Shaping a nanobody against a TNase-like protein

The starting design is a nanobody of 126 residues that sits against a mostly helical patch on a TNase-like domain-containing protein from Alphaproteobacteria. Binding effects and structures here are predicted by models, and none is an experimental finding.

Target sequence: MAASVERVIDGDTVKMRARIWIDQELVISVRVAGIDAPELFRPKCAAEKARAREAKTFVENFLSSGEAVLRDVAYGKYAGRVVARIEAAGADLGEALVAEGLAVNGARGSWCAGA

Starting nanobody: EVQLVESGGGLVQPGGSLRLSCAASGRTFSDYYMAWFRQAPGQEREFVAGISRRGAFTLYADSVRGRFTNSRDNSKNTLYLQMNSLRAEDTAVYYCAAVDSDEGGRMNKPSHYAYWGQGTLVTVSS

Computed backbone of the complex, before any changes:
């Protein structure tokens, strides 16, 4: 499913304009499937917030062309929300985030290192 | 603040290879998103390749994908562009550019980058 970027929300969520039919587009929130990224809006510590800002900036740069492909699209919790893989410029966003150290595979990350 | 100096430009035949380097001096090279741009006479500055802070993601212009490889060595504060299968249309002055990772934006736009080198000339001619 072809899509263009409306707005990067944080490291695992992108607001996108998806082409759903001939000459029809829908604005949706896309959660990046299969990864856990640091929380930007409710971080548990300053280190998590700093990493969340870095992850958001990475996603903005990853999607620099403004164009992407959504794969394995599944409905999210609400209408207008989906979970999907996001591909751009021959790369998968989730895999790129993990490789850059800005997300982990699965549903668990530890972004607040103890002393 | 970062200062950028490109090197490695020169004259090369079509089909040949050349490796450009961009040496960075100043603080915290690993905090910067980096890119290569090029400019031929009478043309606007064109995006060539961009790279993330840790190098896990690279973005290429369509015209160079598969022929050019952008990489960085953060231990040496150096950005590299390996250029293979060079063509006459690759002739240009090549610029290294950097922006602090705090700056959101588009990796492929010149206006995104705050710091620029002085350029190195690449000439591809038979």
């Amino acid at each position: 499913m072809a899509a263009s970027v409306e707005r990067v929300i944080d490291g695992d969520t992108v607001k996108m304009r998806a082409r759903i039919w001939i000459d029809q587009e829908l604005v949706i929130s896309v959660r990046v499937a299969g990864i856990d990224a640091p929380e930007l809006f409710r971080p548990k510590c300053a280190a998590e917030k700093a990493r969340a800002r870095e992850a958001k900036t990475f996603v903005e740069n990853f999607l620099s062309s403004g164009e992407a492909v959504l794969r394995d699209v599944a409905y999210g919790k609400y209408a207008g929300r989906v979970v999907a893989r996001i591909e751009a410029a021959g790369a998968d966003l989730g895999e790129a985030l993990v490789a850059e150290g800005l997300a982990v595979n699965g549903a668990r990350g530890s972004w607040c290192a103890g002393a | 603040e970062v200062q950028l100096v490109e090197s490695g430009g020169g004259l090369v035949q079509p089909g040949g290879s050349l490796r450009l380097s961009c040496a960075a001096s100043g603080r915290t090279f690993s905090d910067y998103y980096m890119a290569w741009f090029r400019q031929a006479p009478g043309q606007e500055r064109e995006f060539v390749a961009g790279i993330s802070r840790r190098g896990a993601f690279t973005l290429y212009a369509d015209s160079v994908r598969g022929r050019f490889t952008n990489s960085r060595d953060n231990s040496k504060n150096t950005l590299y562009l390996q250029m293979n299968s060079l063509r006459a249309e690759d002739t240009a002055v090549y610029y290294c550019a950097a922006v602090d990772s705090d700056e959101g934006g588009r990796m492929n736009k010149p206006s995104h980058y705050a710091y620029w080198g002085q350029g190195t000339l690449v000439t591809v001619s038979s």

Residues are numbered sequentially along each chain, without an antibody numbering scheme. The binder's CDR2 loop lies across the target's Glu54, Phe58 and Glu100, while CDR1 touches target Thr57 and Asn61, and CDR3 reaches target Asn61 and Ser64. Each variant is built on the best design so far, the working design, and compared with it.

We begin with serine in place of the binder's Arg54, which forms a salt bridge with target Glu54, hydrogen-bonds to target Glu100 and lies near the like charge of target Arg51. Introduced into the binder, serine gives a predicted affinity that is badly compromised. No reliable pose emerges, perhaps because a short, neutral side chain cannot serve this acidic patch.

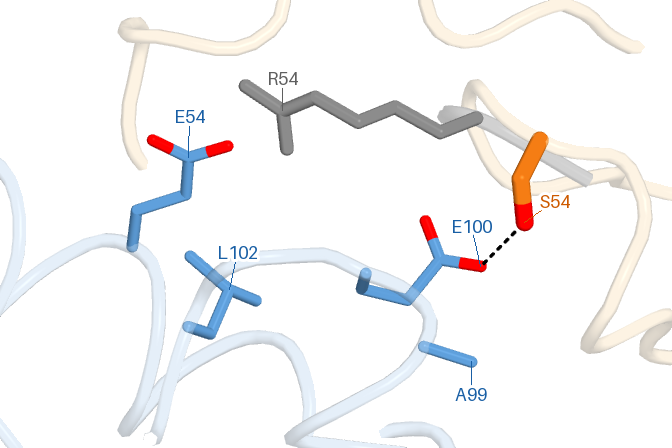
Serine in place of binder Arg54 near target Glu54 and Glu100, with the old side chain gray, the new one orange and target residues blue. Each close-up shows one of several predicted models, with close polar atoms joined by dashes; a bond that most other predictions lack is treated as absent in the text.

Next come threonine in place of the binder's Ser52, which packs against target Phe58 and hydrogen-bonds to Glu100, and glutamate in place of its Asp102, which has no steady contact. With these swaps, the binder is predicted to grip the target better. Thr52 keeps serine's contacts while adding a methyl group, and the longer Glu102 reaches target Ala50. The pose shifts, bringing binder Ser101 against target Glu54 and breaking binder Arg54's salt bridge. Either swap could be responsible, and both enter the working design.

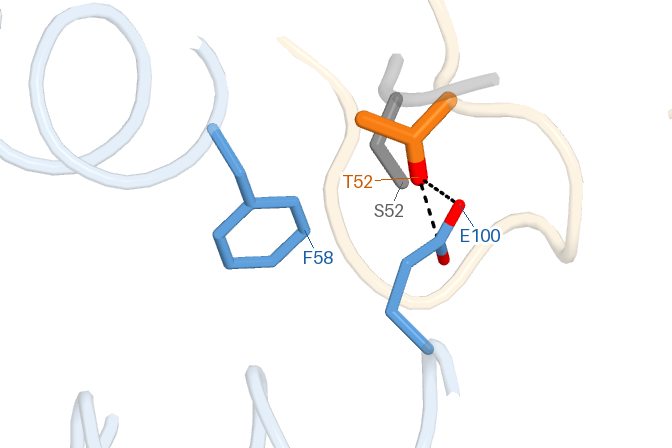
Threonine in place of binder Ser52, beside target Phe58 and Glu100.

Serine in place of the binder's Arg54 returns in this new setting, where the arginine packs and hydrogen-bonds with target Glu100. The binder ends up with far worse predicted binding. Serine still touches and hydrogen-bonds to Glu100, so the contacts explain little. The loss of positive charge near the target's glutamates may matter.

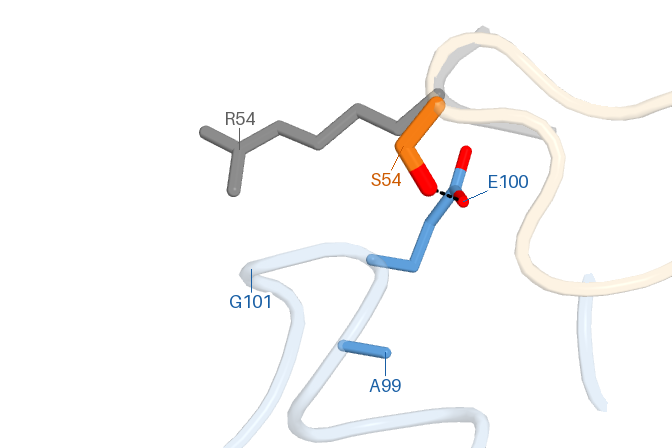
Serine in place of binder Arg54, with target Ala99, Glu100 and Gly101.

Tyrosine in place of the binder's Phe57 adds a hydroxyl to a ring that rests on target Phe58, Asn61 and Phe62. The swap probably impairs binding, going by the prediction. Tyrosine keeps that packing and even hydrogen-bonds to the backbone of Asn61, but the bond may not repay the cost of stripping water from a hydroxyl in this greasy spot.

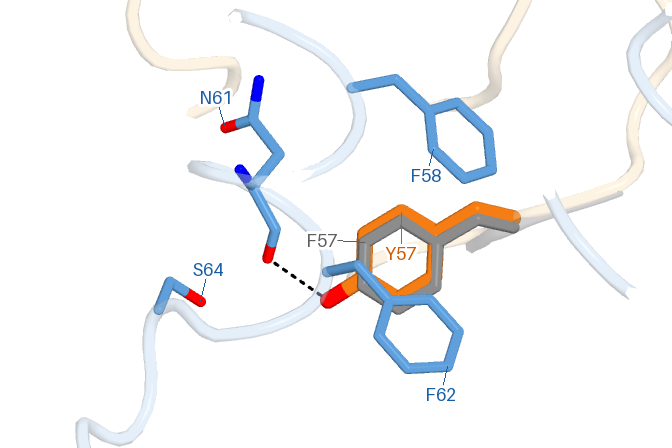
Tyrosine in place of binder Phe57, among target Phe58, Asn61, Phe62 and Ser64.

Another variant puts proline in place of the binder's Tyr33, which now only grazes the target helix, and asparagine in place of its Thr52, which touches target Phe58 and Glu100. Taken together, they appear to strongly disfavor binding in the model. No dependable pose is found. Proline might distort CDR1, or asparagine might fit poorly against Phe58.

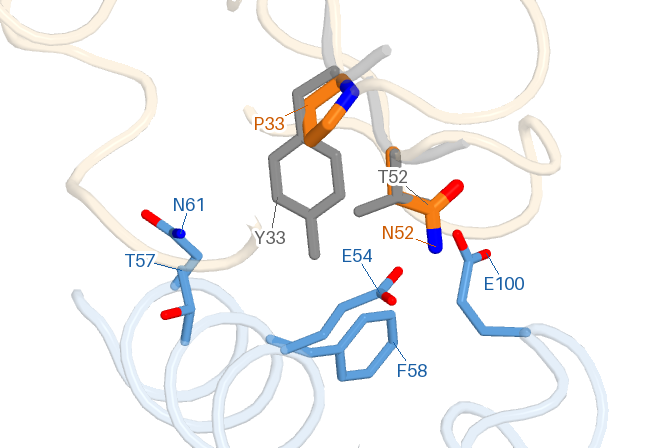
Proline in place of binder Tyr33 and asparagine in place of Thr52, laid onto the earlier pose near target Glu54, Thr57, Phe58, Asn61 and Glu100.

Leucine in place of the binder's Glu102 removes a charge that sits against target Ala50. The swap gives a predicted affinity that is roughly conserved. Leucine moves to target Thr57, and neighboring CDR3 residues gain some contacts and lose another, suggesting an adaptable stretch of loop. The working design keeps glutamate.

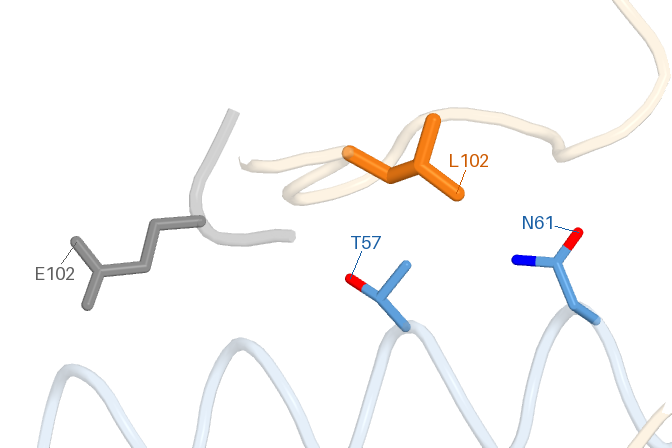
Leucine in place of binder Glu102 near target Thr57 and Asn61, with the old binder laid onto the new pose.

Now leucine goes in place of both the binder's Arg54, which holds target Glu100, and its Gly55, which just brushes that residue. This binder is expected to grip the target much worse. Leu54 keeps the packing and a backbone hydrogen bond to Glu100, while Leu55 makes little contact. The missing charge could again be the cause, as could the loss of glycine's flexibility.

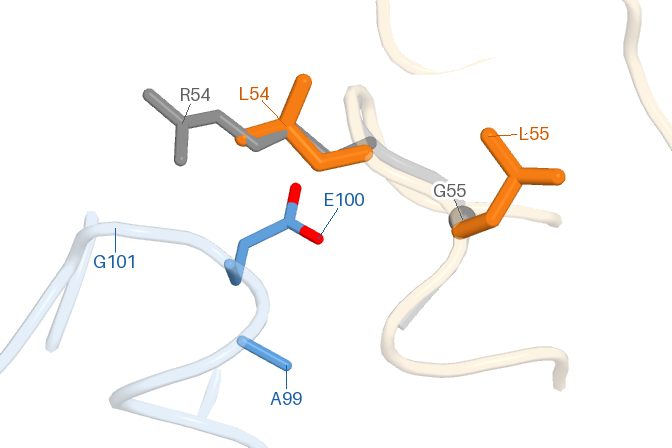
Leucines in place of binder Arg54 and Gly55, beside target Ala99, Glu100 and Gly101.

The binder's Arg106 only skims target Asn61. As for lysine in its place, the binder ends up binding about as well as before in the prediction. Lysine skims the same residue, so either long, positive side chain seems to do. Arginine stays.

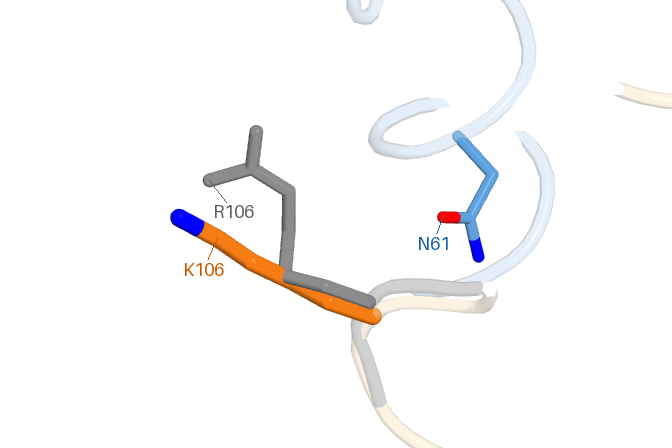
Lysine in place of binder Arg106, near target Asn61.

Tyrosine in place of the binder's Arg53 comes paired with valine in place of its Ala56. The arginine forms a salt bridge with target Glu54, the alanine nestles among target Phe58, Ala96, Ala99 and Glu100, and both hydrogen-bond to Glu100 through their backbones. The pair is predicted to impair binding severely. The salt bridge and both backbone bonds vanish, and the pose shifts, pulling binder Phe57 off target Phe58. Lost charge and crowding by valine are both plausible causes.

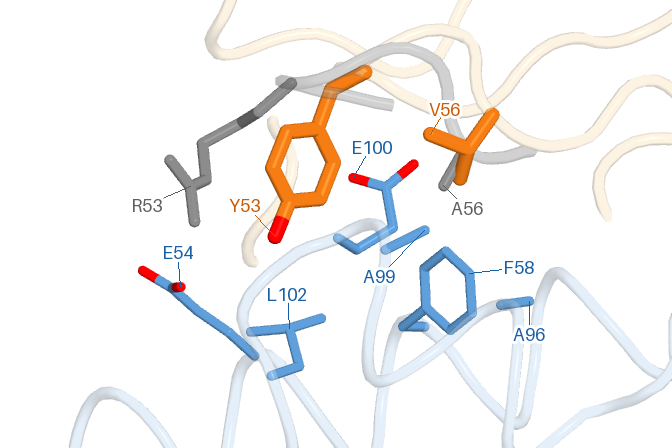
Tyrosine in place of binder Arg53 and valine in place of Ala56, with target Glu54, Phe58, Ala96, Ala99, Glu100 and Leu102.

Asparagine in place of the binder's Met107 alters a residue that lies against target Asn61 and hydrogen-bonds to it through the backbone. Taken on its own, the swap appears to strongly disfavor modelled binding. The pose becomes uncertain. Methionine's long, nonpolar side chain may be needed to cover Asn61 or to support CDR3.

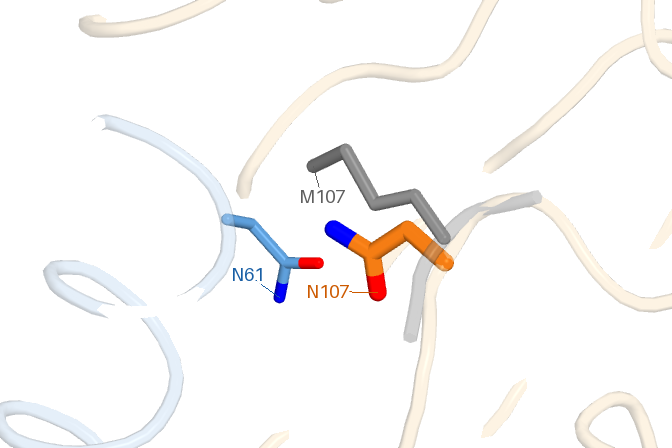
Asparagine in place of binder Met107, beside target Asn61.

Then come phenylalanine in place of the binder's Gly55 and tryptophan in place of its Arg106, which lightly touch target Glu100 and Asn61 respectively. Introduced together, they give a predicted affinity that is heavily compromised. There is no trustworthy pose to inspect, though either bulky ring could crowd the interface or reshape its loop.

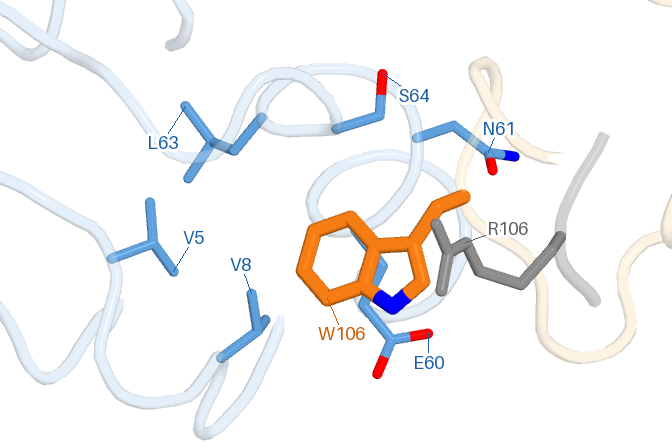
Tryptophan in place of binder Arg106, with target Glu60, Asn61, Leu63 and Ser64.

Lysine in place of the binder's Thr52 and leucine in place of its Phe57 change two residues resting on target Phe58. With these swaps, the computed grip on the target is far worse. No convincing pose forms. Lysine may be too long for threonine's niche, and leucine lacks the flat ring that meets the target's phenylalanines.

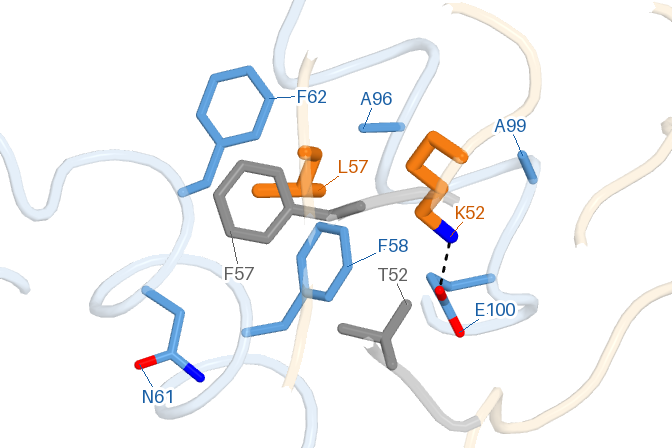
Lysine in place of binder Thr52 and leucine in place of Phe57, near target Phe58, Asn61, Phe62 and Glu100.

The binder's Tyr33 hovers over target Glu54, Thr57, Phe58 and Asn61 with little contact. As for tryptophan in its place, the binder ends up with better predicted binding. Trp33 packs against Glu54, Thr57 and Phe58 and hydrogen-bonds to Glu54, while binder Gly55 gains a backbone bond to target Glu100. The larger ring likely fills a gap and offers its NH to the acid. It joins the working design.

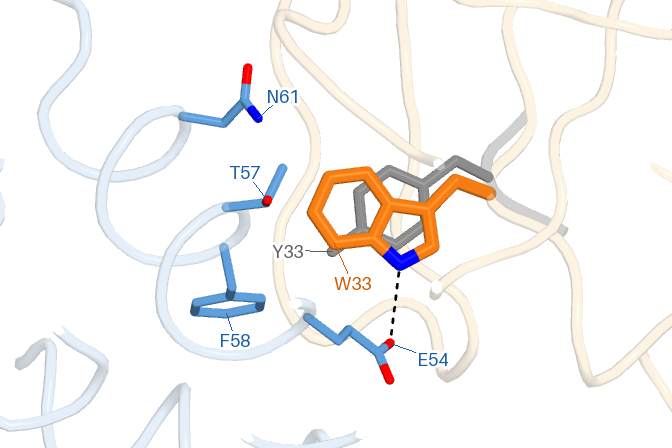
Tryptophan in place of binder Tyr33, with target Glu54, Thr57, Phe58 and Asn61.

Histidine goes in place of both the binder's Arg53, the salt-bridge partner of target Glu54, and its Gly105, whose backbone bonds to target Asn61. This probably impairs binding greatly, according to the model. His105 keeps its backbone bond, but His53 engages target Glu100 and loses the salt bridge, and binder Trp33 slips off target Glu54 and Phe58. That points toward position 53, although neither swap is tested alone.

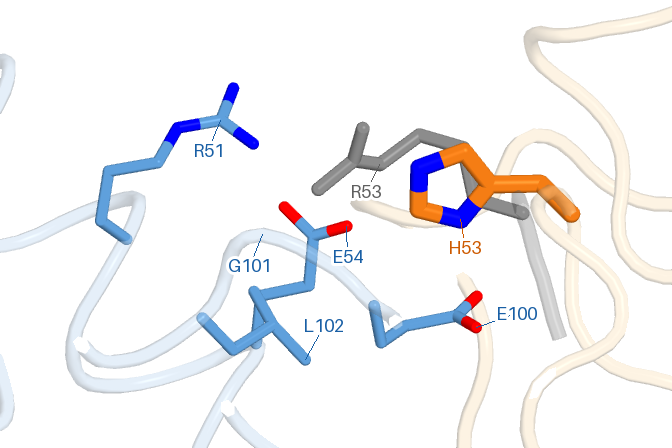
Histidine in place of binder Arg53, with target Arg51, Glu54 and Glu100.

Tyrosine in place of the binder's Trp33, which packs along the target helix, is combined with lysine in place of its Arg54, which holds target Glu100. Taken together, they appear to disfavor predicted binding. Lysine preserves arginine's contacts, whereas tyrosine again only grazes the helix and binder Glu102 leaves target Ala50. Giving up tryptophan could account for the drop, leaving lysine's effect unclear.

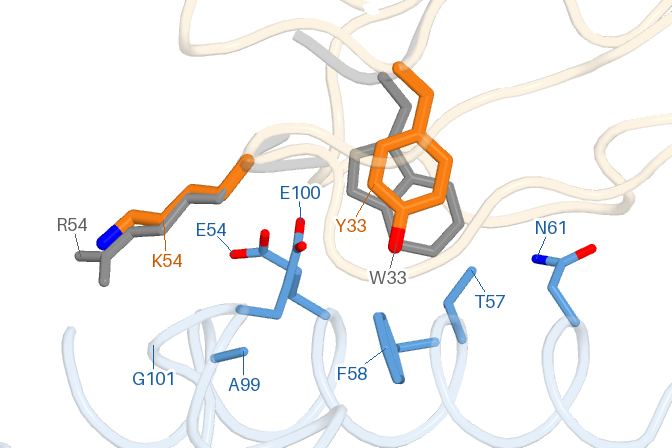
Tyrosine in place of binder Trp33 and lysine in place of Arg54, near target Glu54, Thr57, Phe58 and Glu100.

The best design overall carries Trp33, Thr52 and Glu102. It is predicted to bind far better than the start, with a confidently modelled interface in which Glu102 also forms a salt bridge with target Arg51.

Final nanobody: EVQLVESGGGLVQPGGSLRLSCAASGRTFSDYWMAWFRQAPGQEREFVAGITRRGAFTLYADSVRGRFTNSRDNSKNTLYLQMNSLRAEDTAVYYCAAVDSEEGGRMNKPSHYAYWGQGTLVTVSS

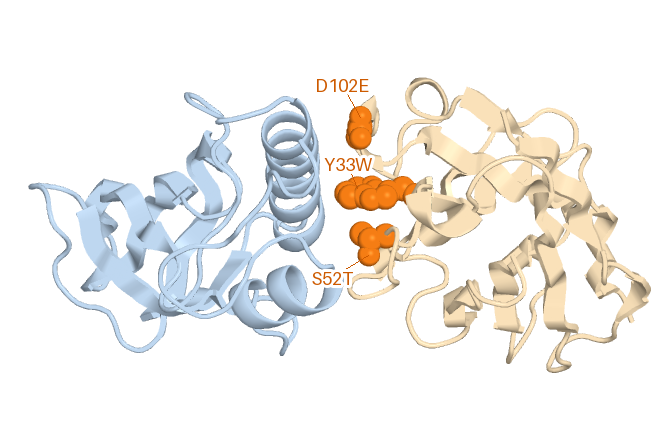
The whole final complex, with the target pale blue, the binder pale orange and the side chains that differ from the start as orange spheres.

For this target, the predictions favor a CDR2 whose backbone, from binder position 53 to 56, hydrogen-bonds to target Glu100. They favor arginine at binder 53 to pair with target Glu54, and arginine at 54 as well. Around target Phe58 they favor tryptophan at binder 33, a small hydroxyl-bearing residue at 52 and phenylalanine at 57, with methionine at 107 covering target Asn61. There is some freedom at binder 102, which accepts leucine, and 106, which accepts lysine. The predictions argue against serine at binder 54, tyrosine at 57 and asparagine at 107. Replacing Arg53 or enlarging Gly55, Ala56 or Gly105 also looks risky, though that evidence comes only from paired swaps.